Client: The target is a DUF7793 domain-containing protein from Thalassotalea.

Target sequence: MIQNQHGCVHIECQGNIIIATLTGAFNDLGANTYAQGVEKVVESFHENKYAILVDNTKLEGGTPEAYQIVEQHNQWLNSTSLVAKAFVVRSEVTTNLIKSLSPSVNQQTTKSFNEKSEAMKWLQTLLK

Starting minibinder: HEDYREAFIELMERFFKRDLTDNRREELRIIERQFQNVMSSPDADSPATRKMYLALLETLEKFLDQ

Consultant: All structures here, and all verdicts on whether binding rises, falls or holds, are computed rather than measured.

Client: The first step gives the binder glutamine in place of Asn23 and aspartate in place of Glu27 in helix 2, plus asparagine in place of Met52 in helix 3. Asn23 has no steady contact, Glu27 meets target Val93, and Met52 meets target Pro64, Tyr67 and Leu101. Does the variant hold on as well?

Consultant: Yes, predictably better in the model, so it becomes the incumbent. Asp27 adds a hydrogen bond to target Ser91, perhaps because its shorter reach suits that loop. Gln23 grazes the same loop, and Asn52 gives up target Tyr67. No substitution earns sole credit.

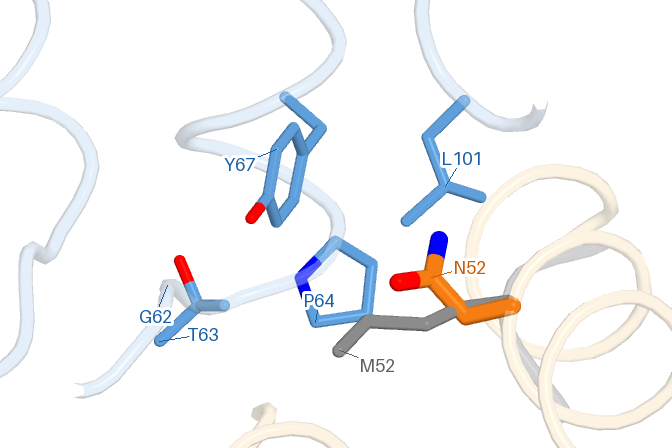
Asparagine in place of Met52 near target Pro64, Tyr67 and Leu101, with the old side chain gray, the new orange and the target blue. Throughout, dashed lines are the polar contacts of just the one model drawn; only those that persist from model to model count as bonds in the text.

Client: Tryptophan in place of Gln23, histidine in place of the loop's contact-free Asp43, and glutamine in place of Lys62, which hydrogen-bonds target Asn96, would impair recognition. True?

Consultant: True, as predicted. His43 reaches target Glu65, but Trp23 and Gln62 find no steady partner. Binder Thr59 and Phe63 also release target Asn96, the likely cost.

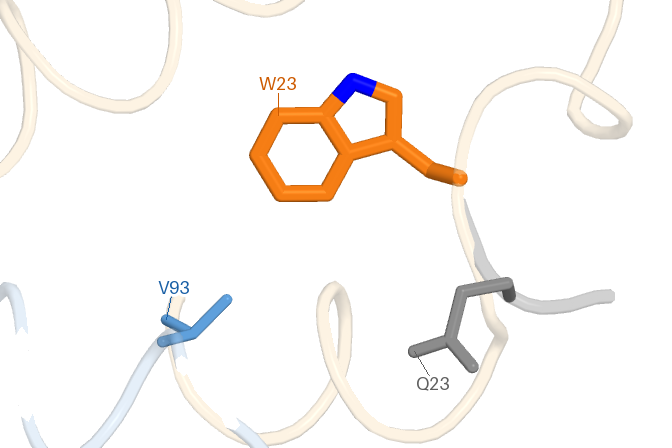
Tryptophan in place of Gln23 near target Val93, with the old binder overlaid on the new pose.

Client: What happens to affinity with leucine in place of Glu26, lysine in place of Arg33 and arginine in place of Ser41? Glu26 grazes target Arg90, Arg33 salt-bridges target Glu60, and the loop's Ser41 hydrogen-bonds target Glu65.

Consultant: Predicted affinity holds steady; the incumbent stays. Leu26 rests against target Arg90. Lys33 loses its salt bridge while Arg41 makes one with target Glu65, possibly an even trade.

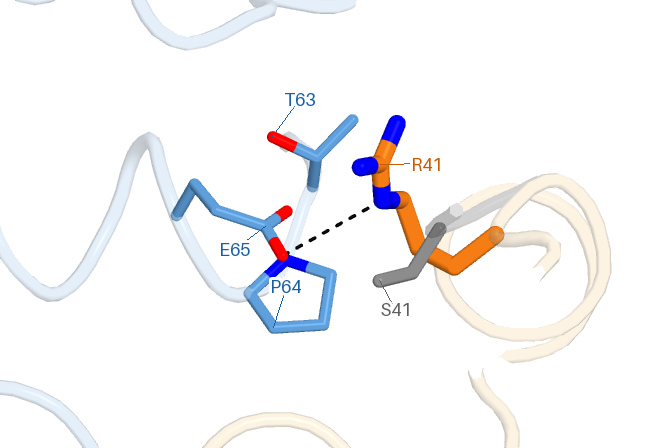
Arginine in place of Ser41 beside target Thr63, Pro64 and Glu65.

Client: Alanine in place of Asn37, tyrosine in place of Ala48, phenylalanine in place of Asn52: good idea or bad? Asn37, in helix 2, hydrogen-bonds target Glu60's backbone; Ala48 and Asn52, in helix 3, meet target Gln68 and Pro64 respectively.

Consultant: Bad; predicted binding drops sharply. Phe52 reaches target Tyr67, but Ala37 loses contact, and binder Arg33 and Ser41 lose their polar links. The rings may push the helices out of position.

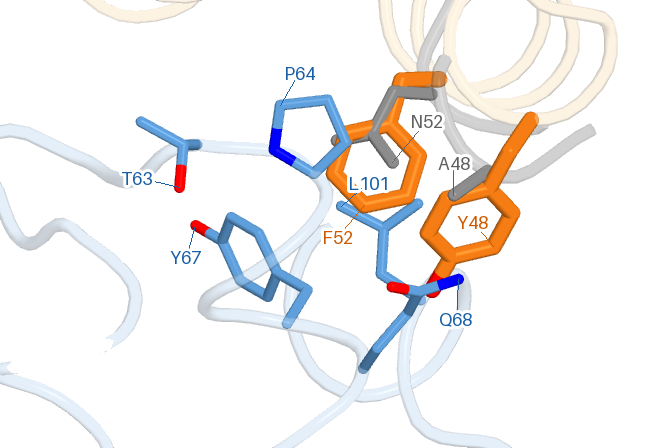
Phenylalanine in place of Asn52 and tyrosine in place of Ala48, near target Pro64, Tyr67, Gln68 and Leu101.

Client: Is the interaction reinforced by alanine in place of Gln34, leucine in place of Val38 and leucine in place of Phe63? Gln34, in helix 2, hydrogen-bonds target Gly62's backbone, Val38 meets target Pro64, and Phe63 covers target Glu92, Val93 and Asn96.

Consultant: No, it is predicted to weaken. Leu38 keeps its contact, Leu63 retains only target Val93, and the hydrogen bonds to target Asn96 disappear. Alanine cannot replace glutamine's backbone bond, a plausible contributor.

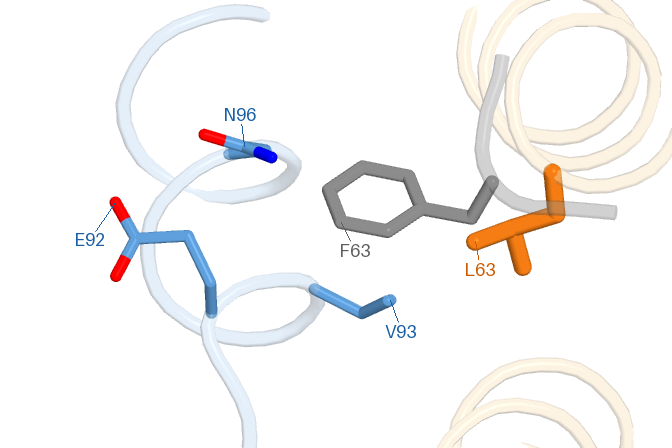
Leucine in place of Phe63 beside target Glu92, Val93 and Asn96.

Client: Take glutamate in place of Ile30, histidine in place of Gln34 and tyrosine in place of Asn37, all in helix 2. Ile30 lies against target Val93; the others hydrogen-bond target backbone. Does it hold on as well?

Consultant: No, far less well in the model. Glu30 salt-bridges target Arg90, but both backbone bonds vanish, as does binder Arg33's salt bridge. Those combined losses probably outweigh the gain.

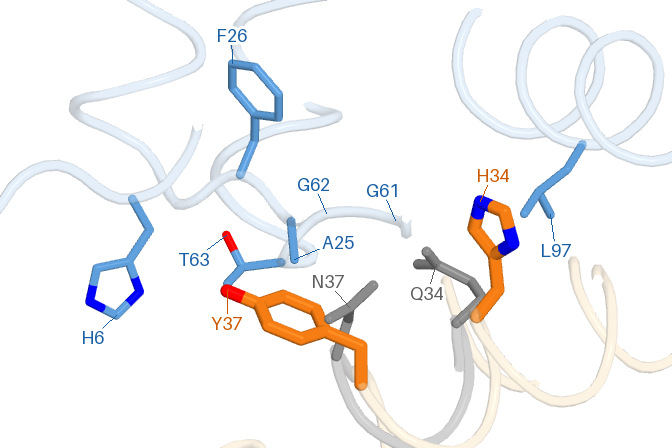
Tyrosine in place of Asn37 and histidine in place of Gln34, near target Ala25, Gly61, Gly62 and Leu97.

Client: Ile31 touches target Val93, Lys51 target Leu101, and Thr59 target Asn96 and Leu97. Lysine in place of Ile31, leucine in place of Lys51 and alanine in place of Thr59 would impair recognition. True?

Consultant: True, severely in the prediction, with no reliable docking arrangement. Putting charge beside a hydrophobic valine and removing threonine's hydrogen bond are untested suspects.

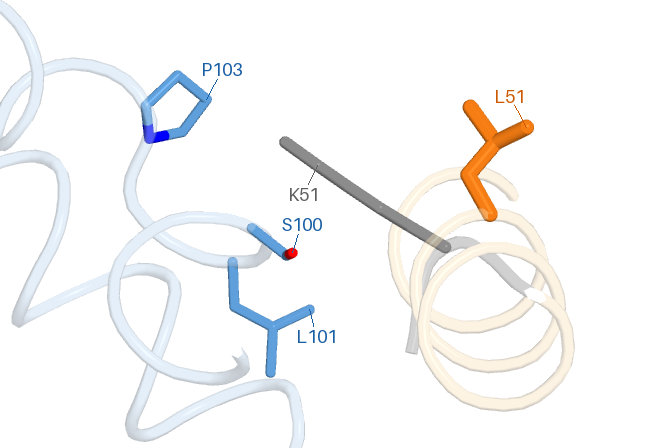
Leucine in place of Lys51 near target Ser100, Leu101 and Pro103, overlaid on the incumbent's pose.

Client: What happens with tyrosine in place of Asn37, alanine in place of Thr49 and leucine in place of Phe63? Thr49 grazes target Pro64, Asn37 bonds to target Glu60's backbone, and Phe63 lies over target Val93.

Consultant: Computed affinity holds steady; the incumbent stays. Tyr37 spreads across target Ala25, Phe26 and Gly61 through Thr63, perhaps offsetting its lost hydrogen bond. Ala49 meets target Pro64, and Leu63 nearly lets go. Tyr37 and Leu63 therefore seem tolerable in some combinations.

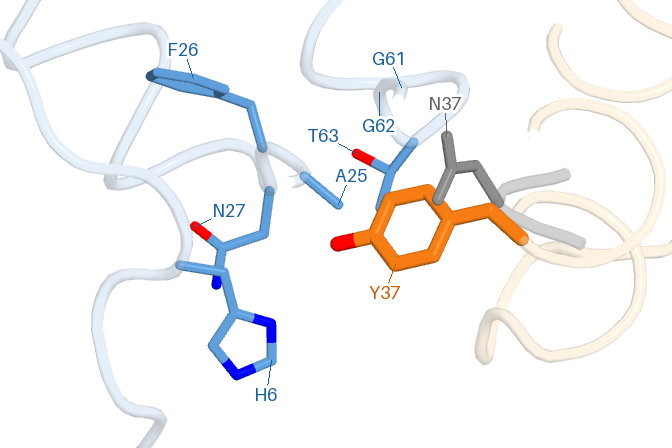
Tyrosine in place of Asn37 beside target Ala25, Phe26, Gly62 and Thr63.

Client: Glutamate in place of Asp27, lysine in place of Arg33, arginine in place of Phe63: good idea or bad? The old residues engage target Ser91, Glu60 and Val93 respectively.

Consultant: Bad; modelled binding plunges. None of the replacements makes steady contact. Lys33 was tolerated earlier, so I suspect the longer acid or the charge replacing a hydrophobic ring.

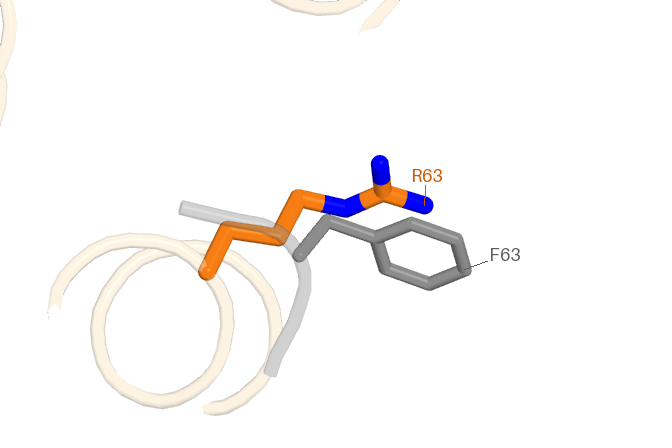
Arginine in place of Phe63, with the old binder overlaid on the new pose and no target residue close enough to draw.

Client: Is the interaction reinforced by valine in place of Asp27, tyrosine in place of Asp43 and phenylalanine in place of Ala48? Asp27 bonds to target Ser91, Asp43 lacks a partner, and Ala48 meets target Gln68.

Consultant: No, the model has it greatly undermined. Val27 keeps target Val93 but cannot hydrogen-bond, a likely cost. Tyr43 only brushes target Glu65, and Phe48's ring finds no new partner.

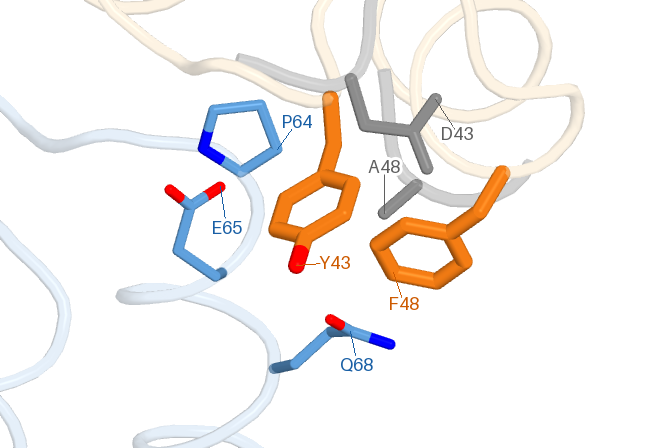
Phenylalanine in place of Ala48 and tyrosine in place of Asp43, near target Pro64, Glu65 and Gln68.

Client: Consider aspartate in place of Glu26, isoleucine in place of Asp27 and lysine in place of Ser40. Glu26 and Ser40 skim target Arg90 and Thr63; Asp27 bonds to target Ser91. Does it hold on as well?

Consultant: No, predicted binding is far weaker, and the placement is uncertain. Contacts cannot explain it, though Asp27's carboxylate is again missing.

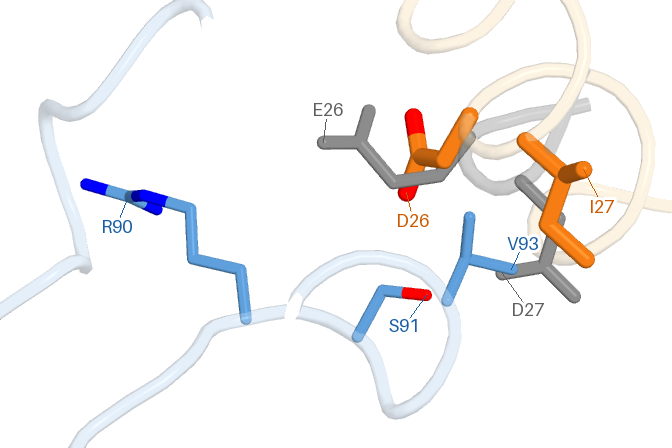
Isoleucine in place of Asp27 and aspartate in place of Glu26 near target Arg90, Ser91 and Val93, overlaid on the incumbent's pose.

Client: Glu26 and Pro42 brush target Arg90 and Glu65; Asn52 meets target Pro64 and Leu101. Proline in place of Glu26, serine in place of Pro42 and aspartate in place of Asn52 would impair recognition. True?

Consultant: True, heavily in the prediction, and no trustworthy complex emerges. Proline may disrupt helix 2, and aspartate may put charge against a nonpolar patch.

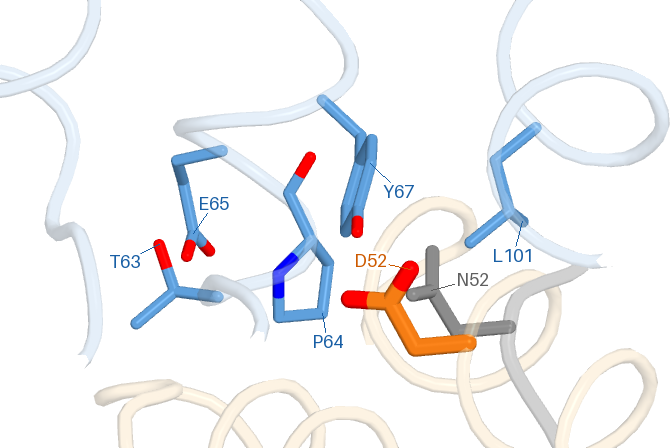
Aspartate in place of Asn52 near target Pro64, Tyr67 and Leu101, overlaid on the incumbent's pose.

Client: What happens with valine in place of Ile30, isoleucine in place of Ala48 and glutamine in place of Thr59? The old residues touch target Val93, target Gln68, and target Asn96 and Leu97 respectively.

Consultant: Predicted affinity rises, making this the incumbent. Val30 keeps its contact, Ile48 adds target Pro64 and Glu65, and Gln59 reaches target Val93 while preserving the hydrogen bond to target Asn96. Longer side chains probably fill space at both ends of helix 3, though credit is shared.

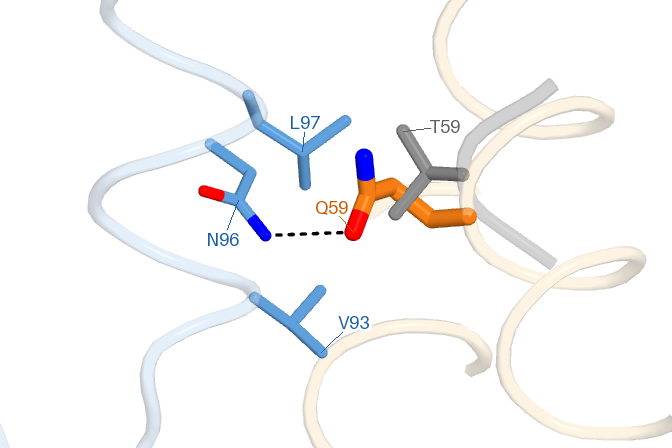
Glutamine in place of Thr59 beside target Val93, Asn96 and Leu97.

Client: Serine in place of Gln23, valine in place of Asp27, methionine in place of Leu56: good idea or bad? Gln23 now hydrogen-bonds target Arg90's backbone, Asp27 bonds to target Ser91, and Leu56 meets target Leu97.

Consultant: Bad; computed binding falls steeply, without a dependable pose. Losing the polar grip on that target loop is a plausible cause.

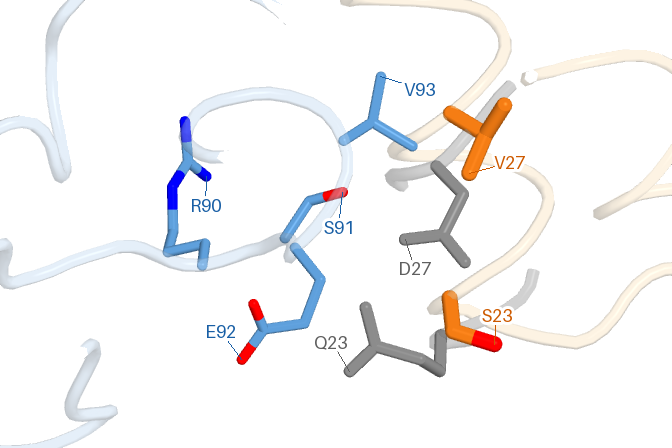
Valine in place of Asp27 and serine in place of Gln23 near target Arg90, Ser91 and Val93, overlaid on the incumbent's pose.

Client: Is the interaction reinforced by glutamate in place of Gln23, serine in place of Asn52 and histidine in place of Ala55? Gln23 holds target Arg90's backbone; the others touch target Leu101.

Consultant: No, it is expected to weaken. Glu23 loses contact, Ser52 keeps only target Pro64, and His55 adds target Ser100. Histidine might crowd that helix, but the contacts leave the cause open.

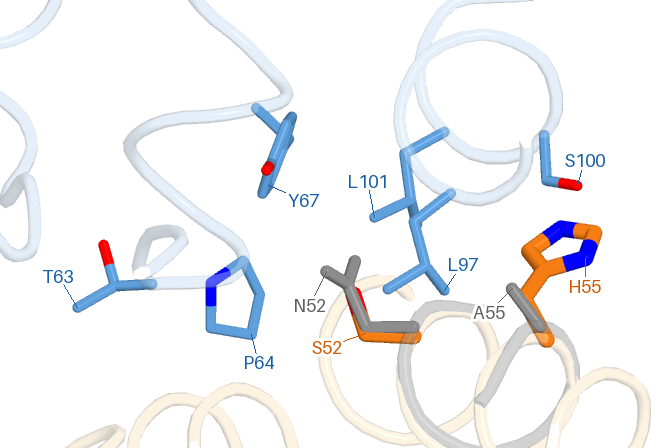
Histidine in place of Ala55 and serine in place of Asn52, near target Pro64, Ser100 and Leu101.

Client: Take glycine in place of Ser40, glutamate in place of Ile48 and isoleucine in place of Leu56. Ser40 skims target Thr63, Ile48 spans target Pro64, Glu65 and Gln68, and Leu56 meets target Leu97. Does it hold on as well?

Consultant: Yes, about as well in the model; the incumbent stays. Gly40 and Ile56 make little or no contact. Glu48 hydrogen-bonds target Gln68, perhaps compensating for lost packing.

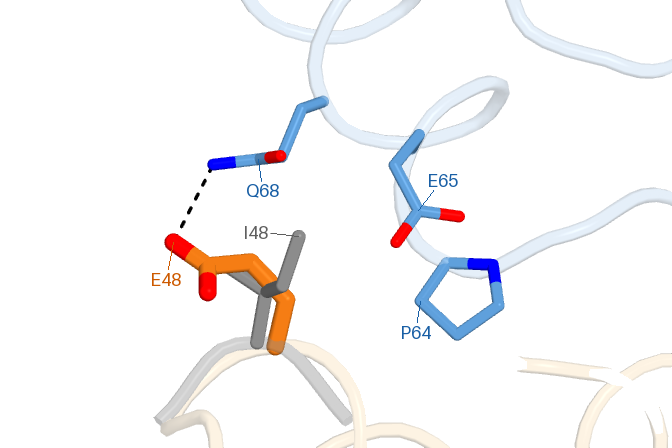
Glutamate in place of Ile48 beside target Pro64, Glu65 and Gln68.

Client: Gln23 and Asn37 hydrogen-bond target backbone; Asn52 meets target Pro64 and Leu101. Histidine in place of Gln23, alanine in place of Asn37 and glycine in place of Asn52 would impair recognition. True?

Consultant: Not true; predicted recognition stays steady, and the incumbent remains. His23 disengages, Ala37 still touches target Gly62, and Gly52 skims target Leu101. Those hydrogen bonds seem dispensable here, which shifts suspicion for Ala37's earlier setback toward the accompanying aromatic rings.

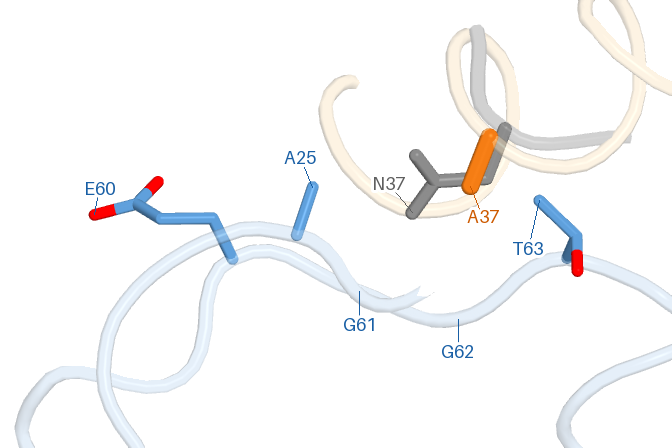
Alanine in place of Asn37 near target Glu60, Gly61 and Gly62.

Client: Which design is best overall?

Consultant: The one carrying Gln23, Asp27, Val30, Ile48, Asn52 and Gln59, with a confidently modelled interface and far better predicted binding than the start.

Final sequence: HEDYREAFIELMERFFKRDLTDQRREDLRVIERQFQNVMSSPDADSPITRKNYLALLEQLEKFLDQ

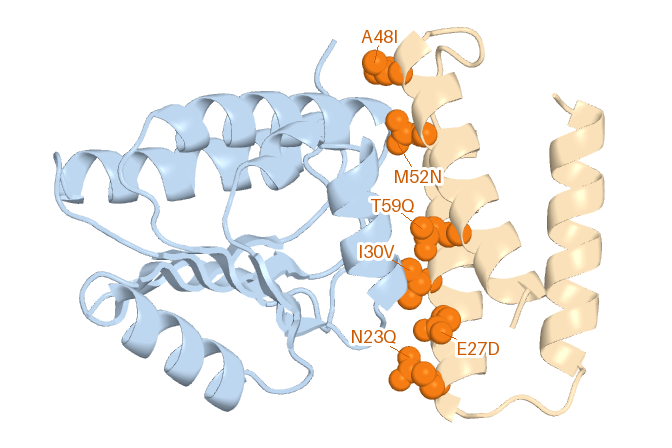
The final complex, target pale blue and binder pale orange, with side chains that differ from the start as orange spheres.

Client: What does this target want from a binder?

Consultant: The predictions favor nonpolar packing bordered by polar links. On helix 2, keep Asp27 for target Ser91, since every variant replacing it fares far worse, a modest hydrophobe at 30 for target Val93, and Gln34 for target Gly62's backbone and Leu97. On helix 3, they favor Gln59 for target Asn96, Leu56 against target Leu97, small Ala55 against target Leu101, and isoleucine or glutamate at 48 by target Gln68. Binder positions 23, 33 and 37 allow some variation.

They discourage aromatic rings at binder positions 48 and 52, proline in helix 2, and new charges at 31, 52 or 63. Because substitutions always come together, each preference is an inference.